# Shaping a nanobody around a target tryptophan

A tryptophan offers its broad aromatic ring among the charged side chains of a mostly helical site on our target, a transcriptional regulator from Vibrionaceae.

Target sequence: MTLDTWLVSISNWYEAKQYDQIETLETLLYSAPNSVWGPALTDDQSKAIACWLDGCLRVFEHTKYHNTKKAYQTLQYASAKLEVAAFNSAADIDIKDWCLKRLQHLTVLSLEFCNQQQDQSTWNKKAHSLIEMHVKLMASLSWNESLNSSNTPNLMSPH

Starting nanobody: ELQLVESGGGLVQAGGSLTVSCAASGRLFPMYEFGWSRQAPGKERELVAGINPAAFITYADTVKGRFTISRDNAKNTLYLQMNSLKPEDTAMYYCAAGDGFDILKKPDYWGQGTQVTVSG

Here is the predicted structure of the unmutated complex.
Amino acid sequence: MTLDTWLVSISNWYEAKQYDQIETLETLLYSAPNSVWGPALTDDQSKAIACWLDGCLRVFEHTKYHNTKKAYQTLQYASAKLEVAAFNSAADIDIKDWCLKRLQHLTVLSLEFCNQQQDQSTWNKKAHSLIEMHVKLMASLSWNESLNSSNTPNLMSPH
Amino acid sequence: ELQLVESGGGLVQAGGSLTVSCAASGRLFPMYEFGWSRQAPGKERELVAGINPAAFITYADTVKGRFTISRDNAKNTLYLQMNSLKPEDTAMYYCAAGDGFDILKKPDYWGQGTQVTVSG
């Protein structure tokens, strides 16, 4: 599916105002073209990634009390796509910054969701894994920021 | 960085109409959720209307059916059309933007405001 065709399809879903038709939205989210996440920054791409993330959050909100597996998978899908985009060296810096901010918000939302579940043995393991991955991600980001800021007078060795 | 400048405020008689505008500067206008908030003297700021990148719109109950929010991504401009104005709509109207999930809770950017005064 092309970016233009995908934008028409997701816009039509929102214009229909039948927000309880989550299965149709899910199909659109998982068929989104790769250009949604960059590397180029265009007005259409900017709209597309924002619509895509809003859609993921709607699937999460719709499913979080009735299908906790799908709810969590949706948050992890969104986080995985944002992580790939944020660490793509070819991507525009504004896309990367936007993705990093949302990734941090999704991590908090995912941890809150895990803590709210009744099956603590399963969901505590997921929460621990999220924290460990987040710490590793932030450590990796600090090294990448050092490399990206090497054009400043403060010199740092690459890893 | 996003900068927001409101315009179009003024004095209007009760029952009248007014449109306020918000010009946004900076990249990524299509990615932002925008909203209008208002603050009457001695009151806390309250959300009036919001519009997300997918054009999903919310309104405060006090303005629903009378106010219309819209956005023009080609002009980087947010609008609030206000009809059937009442004296209780008198307030400073602020444009707000967020690049987060819910502008209603914590906007990242604010304009300086435009005064709307409804007499009668």

Every structure and every effect on binding here is computed, not measured. Residues are numbered sequentially along each chain, without an antibody scheme.

Initially, the binder's CDR1 loop lays Met31 against that tryptophan, Trp98, and pairs Arg27 with target Asp92 and Asp94. Each mutant is compared with the parent sequence, the best design so far, and only an improvement is carried forward.

## Mutant 1

The Phe56→Ser + Gly100→Pro + Lys106→Arg mutant is predicted to gain affinity, and becomes the parent sequence. In CDR2, Ser56 trades packing against target Tyr19 and Arg58 for a hydrogen bond to Tyr19. In CDR3, Pro100 reaches target Leu57 and may stiffen the loop, while Arg106 only grazes the surface. Binder Tyr32 gains contact with target Trp98, and binder Asp99 exchanges bonds to target Lys101 and Arg102 for one to His105. No mutation can be credited alone.

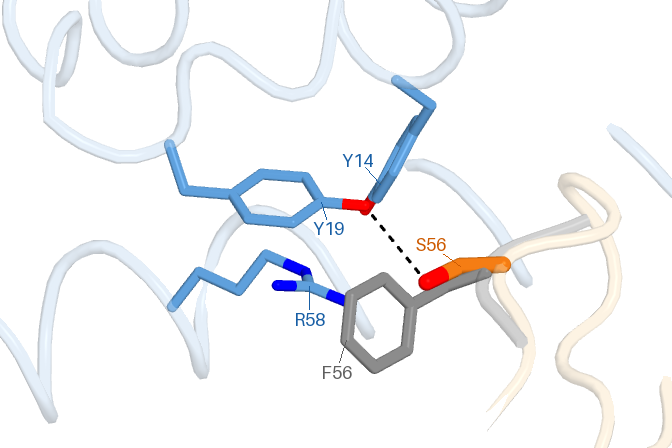
Phe56→Ser, with the old side chain gray, the new one orange, and target Tyr14, Tyr19 and Arg58 blue. These views use one predicted model apiece and draw its polar contacts as dashes; the description keeps to bonds found in a majority of the models.

## Mutant 2

On this prediction, Asn52→Tyr + Asp99→Asn + Tyr109→Ile would weaken binding. The original residues hydrogen-bond to target Asp54, His105 and Lys101, respectively. Isoleucine's side chain cannot make such a bond, but the mutant has no reliable pose to show what is lost.

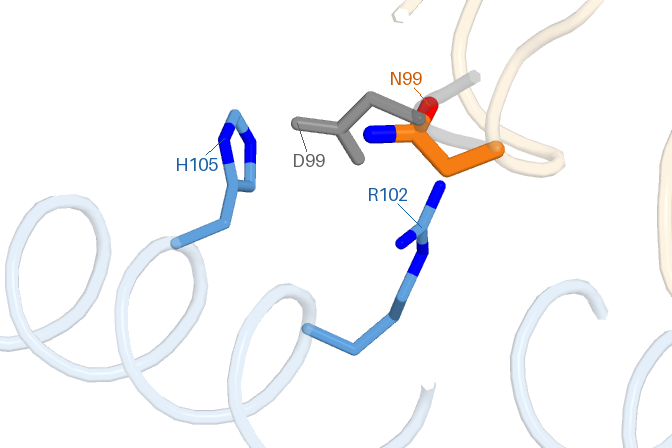
Asp99→Asn beside target Arg102 and His105.

## Mutant 3

With Arg27→Tyr + Tyr32→Phe, the nanobody is expected to associate far less readily than the parent sequence. Its placement is uncertain. Phenylalanine retains a ring that could meet target Trp98, so removing the charge that pairs with target Asp92 seems the likelier cause.

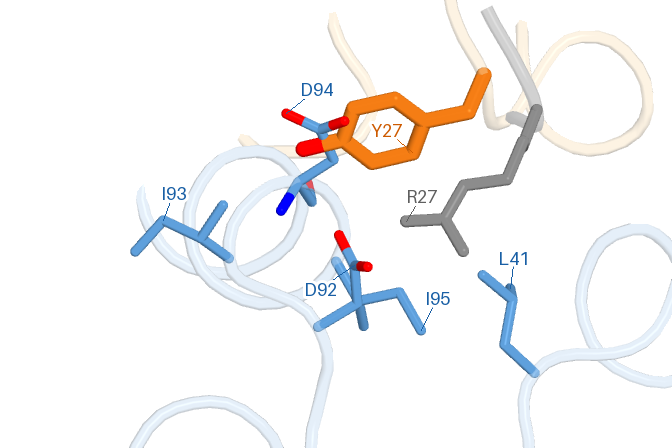
Arg27→Tyr, overlaid on the parent's pose, near target Leu41, Asp92 and Asp94.

## Mutant 4

The Pro30→Val + Tyr32→Val + Asn52→Glu mutant is predicted to lose much of its affinity. In the parent, Pro30 rests against target Asp43 and Ser46, and Tyr32 against Trp98. No dependable pose emerges, but the valines may disturb this packing, and Glu52 could repel target Asp54.

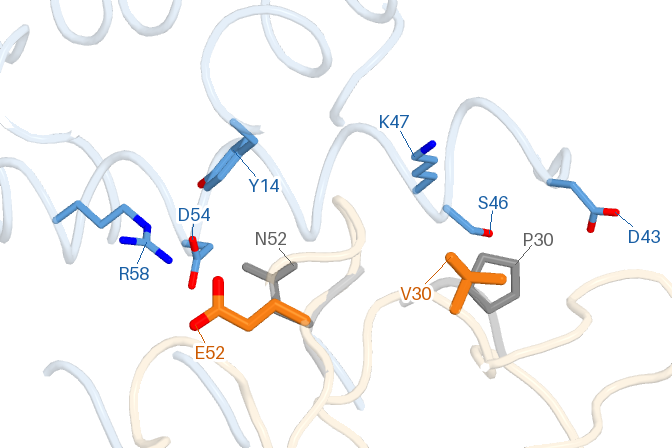
Pro30→Val and Asn52→Glu, overlaid on the parent's pose, with target Asp43, Ser46 and Asp54.

## Mutant 5

As modelled, Gly98→Tyr + Phe101→Asp would make binding weaker. Tyrosine adds bulk where glycine skims target Arg102, and aspartate puts a charge where a ring covers target Leu57. Either could hurt, though the new geometry is unresolved.

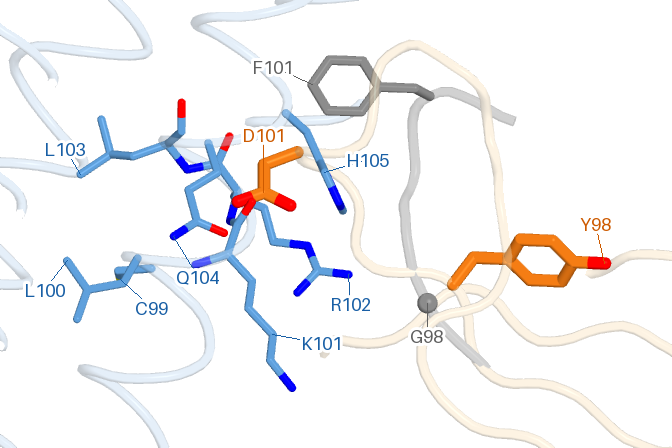
Gly98→Tyr and Phe101→Asp, overlaid on the parent's pose, near target Lys101, Arg102 and His105.

## Mutant 6

The Arg27→His + Pro100→Glu + Phe101→His mutant is computed to associate far less readily. Its contacts cannot be assigned with confidence. Mostly neutral histidine is probably a poor partner for target Asp92, and both binder residues touching target Leu57 become more polar.

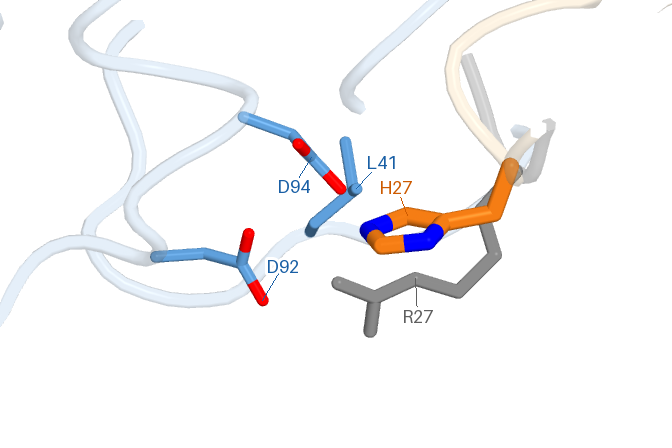
Arg27→His with target Leu41, Asp92 and Asp94.

## Mutant 7

The Asn52→Val + Gly98→Trp + Asp99→His mutant is expected to lose affinity sharply. Valine cannot reproduce asparagine's hydrogen bond to target Asp54, and the larger CDR3 side chains may crowd target Arg102 and His105. Without a trustworthy pose, these remain inferences.

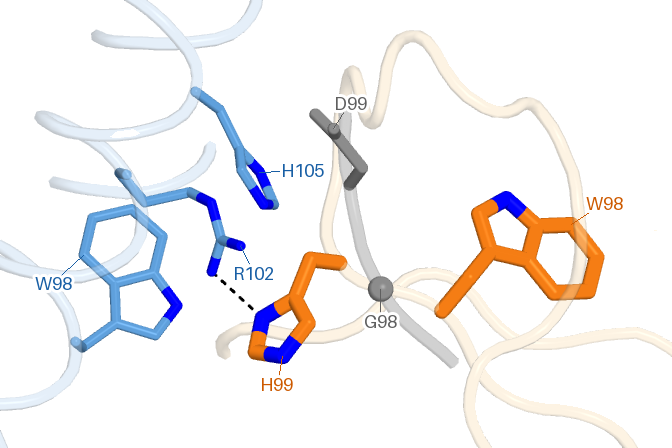
Gly98→Trp and Asp99→His near target Trp98, Arg102 and His105.

## Mutant 8

On this prediction, Ala54→Val + Phe101→Ser + Tyr109→Val would leave binding about the same, so the parent sequence stays. Binder position 54 shifts from target Tyr14 to Ser11 and Cys51. Ser101 and Val109 make no lasting contact, and binder Asn52 and Asp99 lose their hydrogen bonds. New packing may compensate: binder Pro53, Ile103 and Leu104 meet target Cys51, Arg58 and Leu57, respectively.

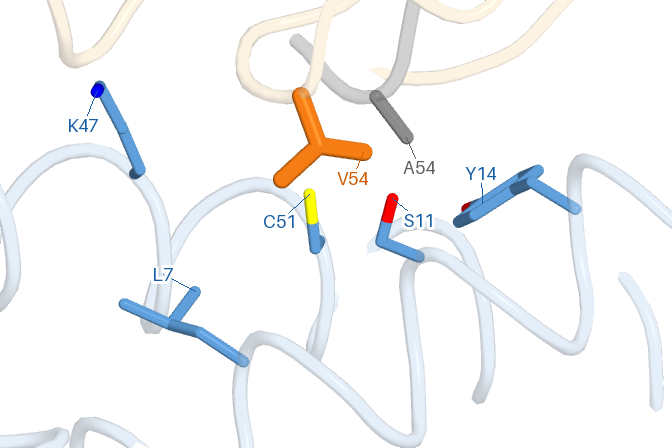
Ala54→Val among target Ser11, Tyr14 and Cys51.

## Mutant 9

With Arg27→Lys + Phe101→Tyr, the modelled nanobody associates less readily. Lys27 forms its salt bridge with target Asp94 instead of Asp92. Tyr101 keeps target Leu57 and adds Leu109, while binder Tyr109 loses its hydrogen bond to target Lys101. Preserving charge and aromatic character evidently does not guarantee the same fit.

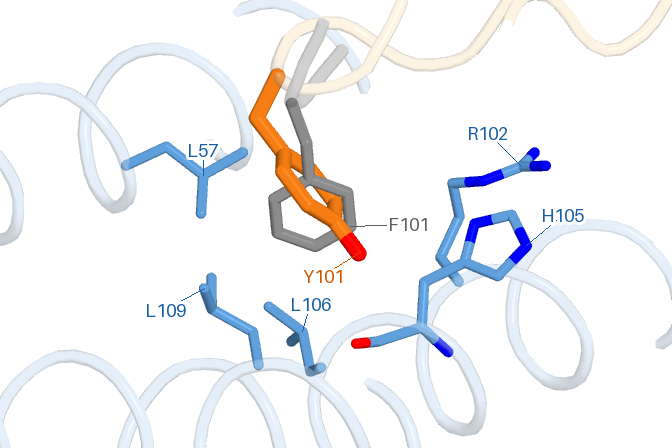
Phe101→Tyr with target Leu57, His105 and Leu109.

## Mutant 10

The Met31→Leu + Tyr32→His mutant is predicted to lose affinity. Branched Leu31 retains target Ser46 and Trp98 but misses Ile49, which the longer methionine reaches. His32 lets go of Trp98, and binder Asn52 and Asp99 also shed contacts. Thinner packing around the tryptophan is a plausible cause.

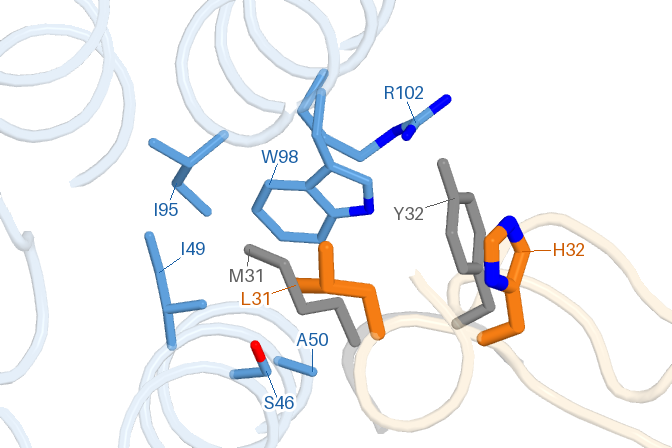
Met31→Leu and Tyr32→His beside target Ser46, Ile49 and Trp98.

## Mutant 11

As computed, Arg27→Ser + Pro100→Arg + Tyr109→Gln would make binding much weaker. The original residues contact target Asp92, Leu57 and Lys101, respectively. The new pose is uncertain, but serine cannot form a salt bridge, and Arg100 might be repelled by target Arg58 or Arg102.

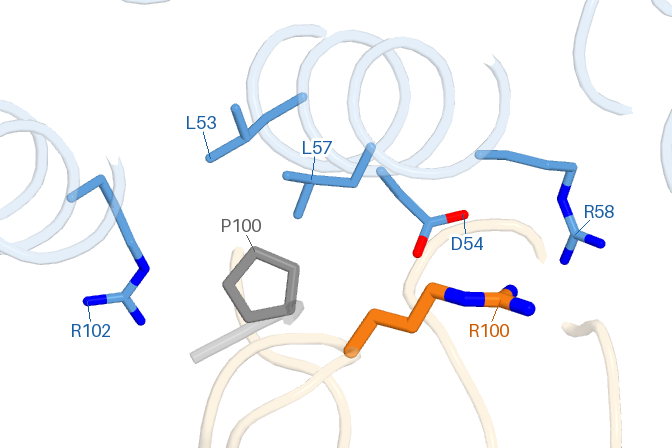
Pro100→Arg with target Leu57, Arg58 and Arg102.

## Mutant 12

The Asp99→Arg + Leu104→Pro + Lys105→Arg mutant is expected to associate less readily. Arg99 still leans on target His105, without the hydrogen bond, and brings positive charge near target Arg102. Binder positions 104 and 105 have no stable contact before or after, so any effect there is probably indirect.

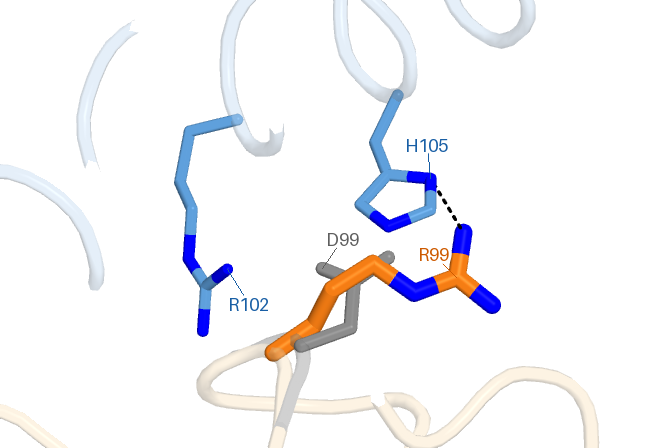
Asp99→Arg beside target Arg102 and His105.

## Mutant 13

The Pro53→Val + Ala55→Asp + Asp99→Pro mutant shows a large predicted gain in affinity and becomes the parent sequence. Val53 extends its position's packing from target Ala50 to Cys51 and Asp54. Asp55 forms a salt bridge with target Lys47, where alanine had no steady partner. Pro99 leaves target His105 to lie against Arg102.

Binder Leu28 and Pro100 now also meet target Trp98, and Pro100 reaches Ala50. Together, the added packing and charge pairing appear to outweigh the hydrogen bonds lost by binder Asn52 and Tyr109.

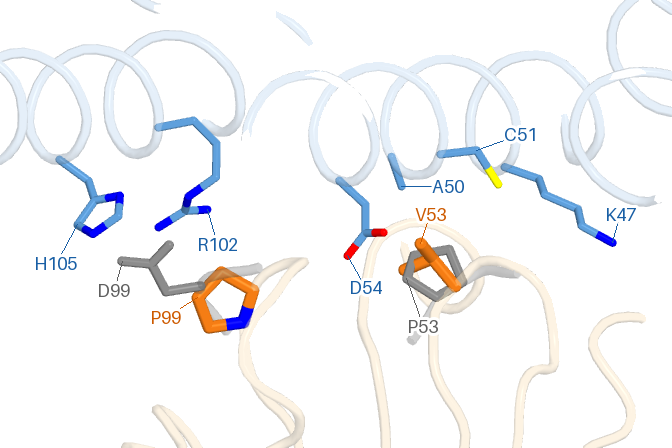
Pro53→Val and Asp99→Pro with target Ala50, Cys51, Asp54 and Arg102.

## Mutant 14

On this prediction, Tyr32→Arg + Asn52→Asp + Phe101→Gln would weaken binding greatly. The parent's Phe101 now lies across target Asp54, Leu57, Arg58 and Glu61, with a backbone hydrogen bond to Asp54. The mutant cannot be placed reliably, but it removes both that ring and the one against target Trp98, and Asp52 may repel target Asp54.

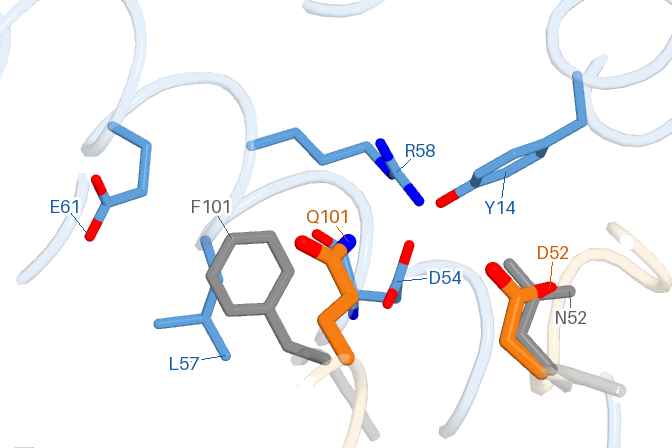
Asn52→Asp and Phe101→Gln, overlaid on the parent's pose, near target Asp54, Leu57 and Arg58.

## Mutant 15

With Ile57→Pro + Gly98→Ala, the nanobody is predicted to associate more readily, and both mutations join the parent sequence. Neither position holds a target contact before or after, so contacts do not explain the gain. Both mutations restrict backbone freedom, which might steady CDR2 and CDR3.

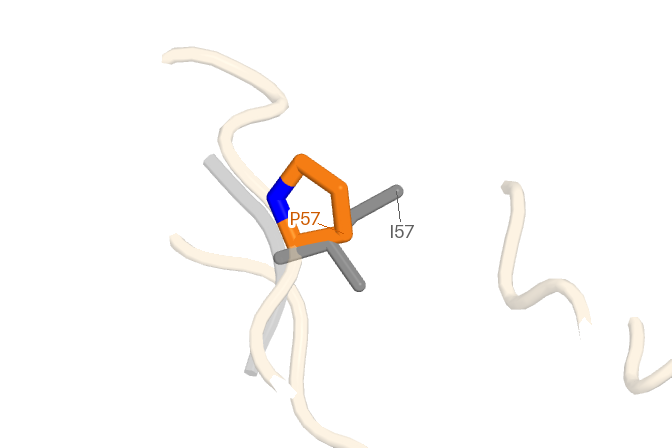
Ile57→Pro, with no target residue near enough to draw.

## Mutant 16

The Val53→Pro + Pro100→Thr + Phe101→Gly mutant is computed to lose a great deal of affinity. Pro53 retains only target Ala50. Position 100 leaves target Ala50, Asp54 and Trp98 for Arg102 and His105, and Gly101 merely brushes the helix that phenylalanine covered. CDR1 also loses contacts with target Leu41 and Asp43, suggesting a wider loosening.

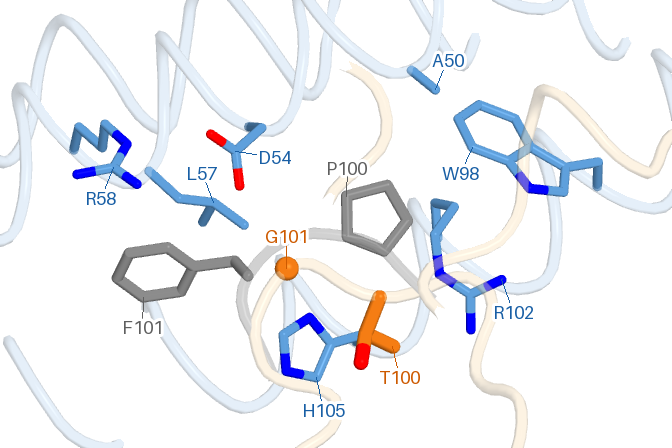
Pro100→Thr and Phe101→Gly among target Asp54, Leu57, Trp98 and Arg102.

## Mutant 17

As modelled, Leu28→Gly + Pro100→Ala would make binding weaker. Glycine gives up leucine's packing against target Leu41, Asp94 and Trp98. Ala100 keeps target Ala50 and Asp54 but also loses Trp98. Binder Phe101 shifts from target Arg58 and Glu61 toward His105, losing its backbone hydrogen bond. A restored bond from binder Tyr109 to target Lys101 apparently cannot compensate.

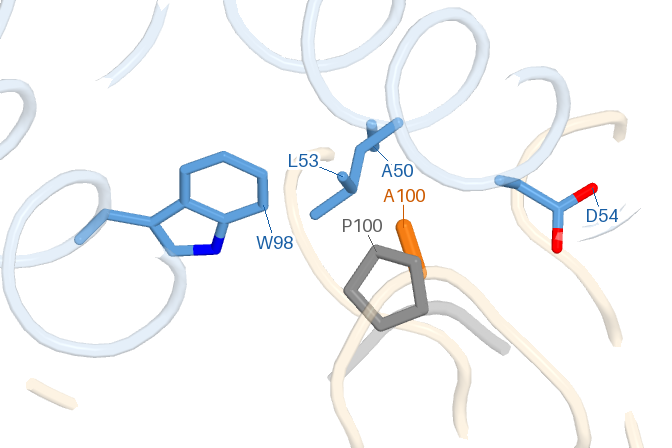
Pro100→Ala with target Ala50, Asp54 and Trp98.

## The resulting design

Mutant 15 is the best overall, with a confidently modelled interface and far better predicted binding than the start. It carries Pro53→Val + Ala55→Asp + Phe56→Ser + Ile57→Pro + Gly98→Ala + Asp99→Pro + Gly100→Pro + Lys106→Arg.

Final sequence: ELQLVESGGGLVQAGGSLTVSCAASGRLFPMYEFGWSRQAPGKERELVAGINVADSPTYADTVKGRFTISRDNAKNTLYLQMNSLKPEDTAMYYCAAAPPFDILKRPDYWGQGTQVTVSG

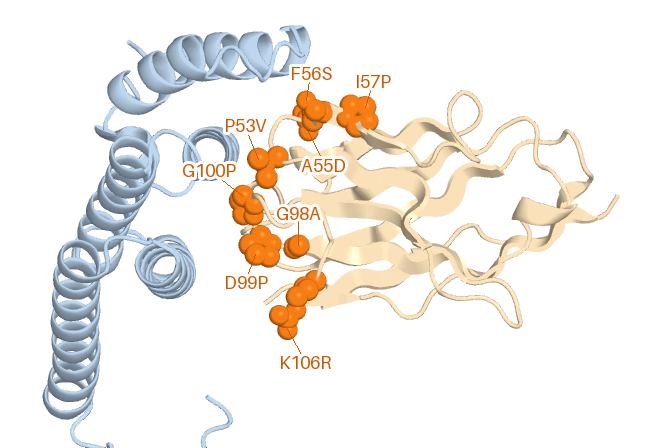
The final complex, with the target pale blue, the binder pale orange, and side chains changed from the start as orange spheres.

## What this target wants

Because the mutations come in groups, preferences at single positions are inferences. The predictions favor surrounding target Trp98 with nonpolar and aromatic side chains: binder Leu28, Met31, Tyr32 and Pro100. They also favor complementary charges, with binder Arg27 facing target Asp92 and Asp94, and binder Asp55 facing target Lys47.

Along the target helix from Ala50 to Glu61, the favored binder offers a compact, branched Val53 and an aromatic Phe101, although one earlier mutant tolerates serine at 101 as its neighbors gain contacts. CDR3 appears to suit a small residue at 98 followed by two prolines.

The predictions argue against replacing binder Arg27, adding bulk at 98, placing an acid at 52, or making 100 polar or charged. They also disfavor trimming the side chains that cover the target's tryptophan.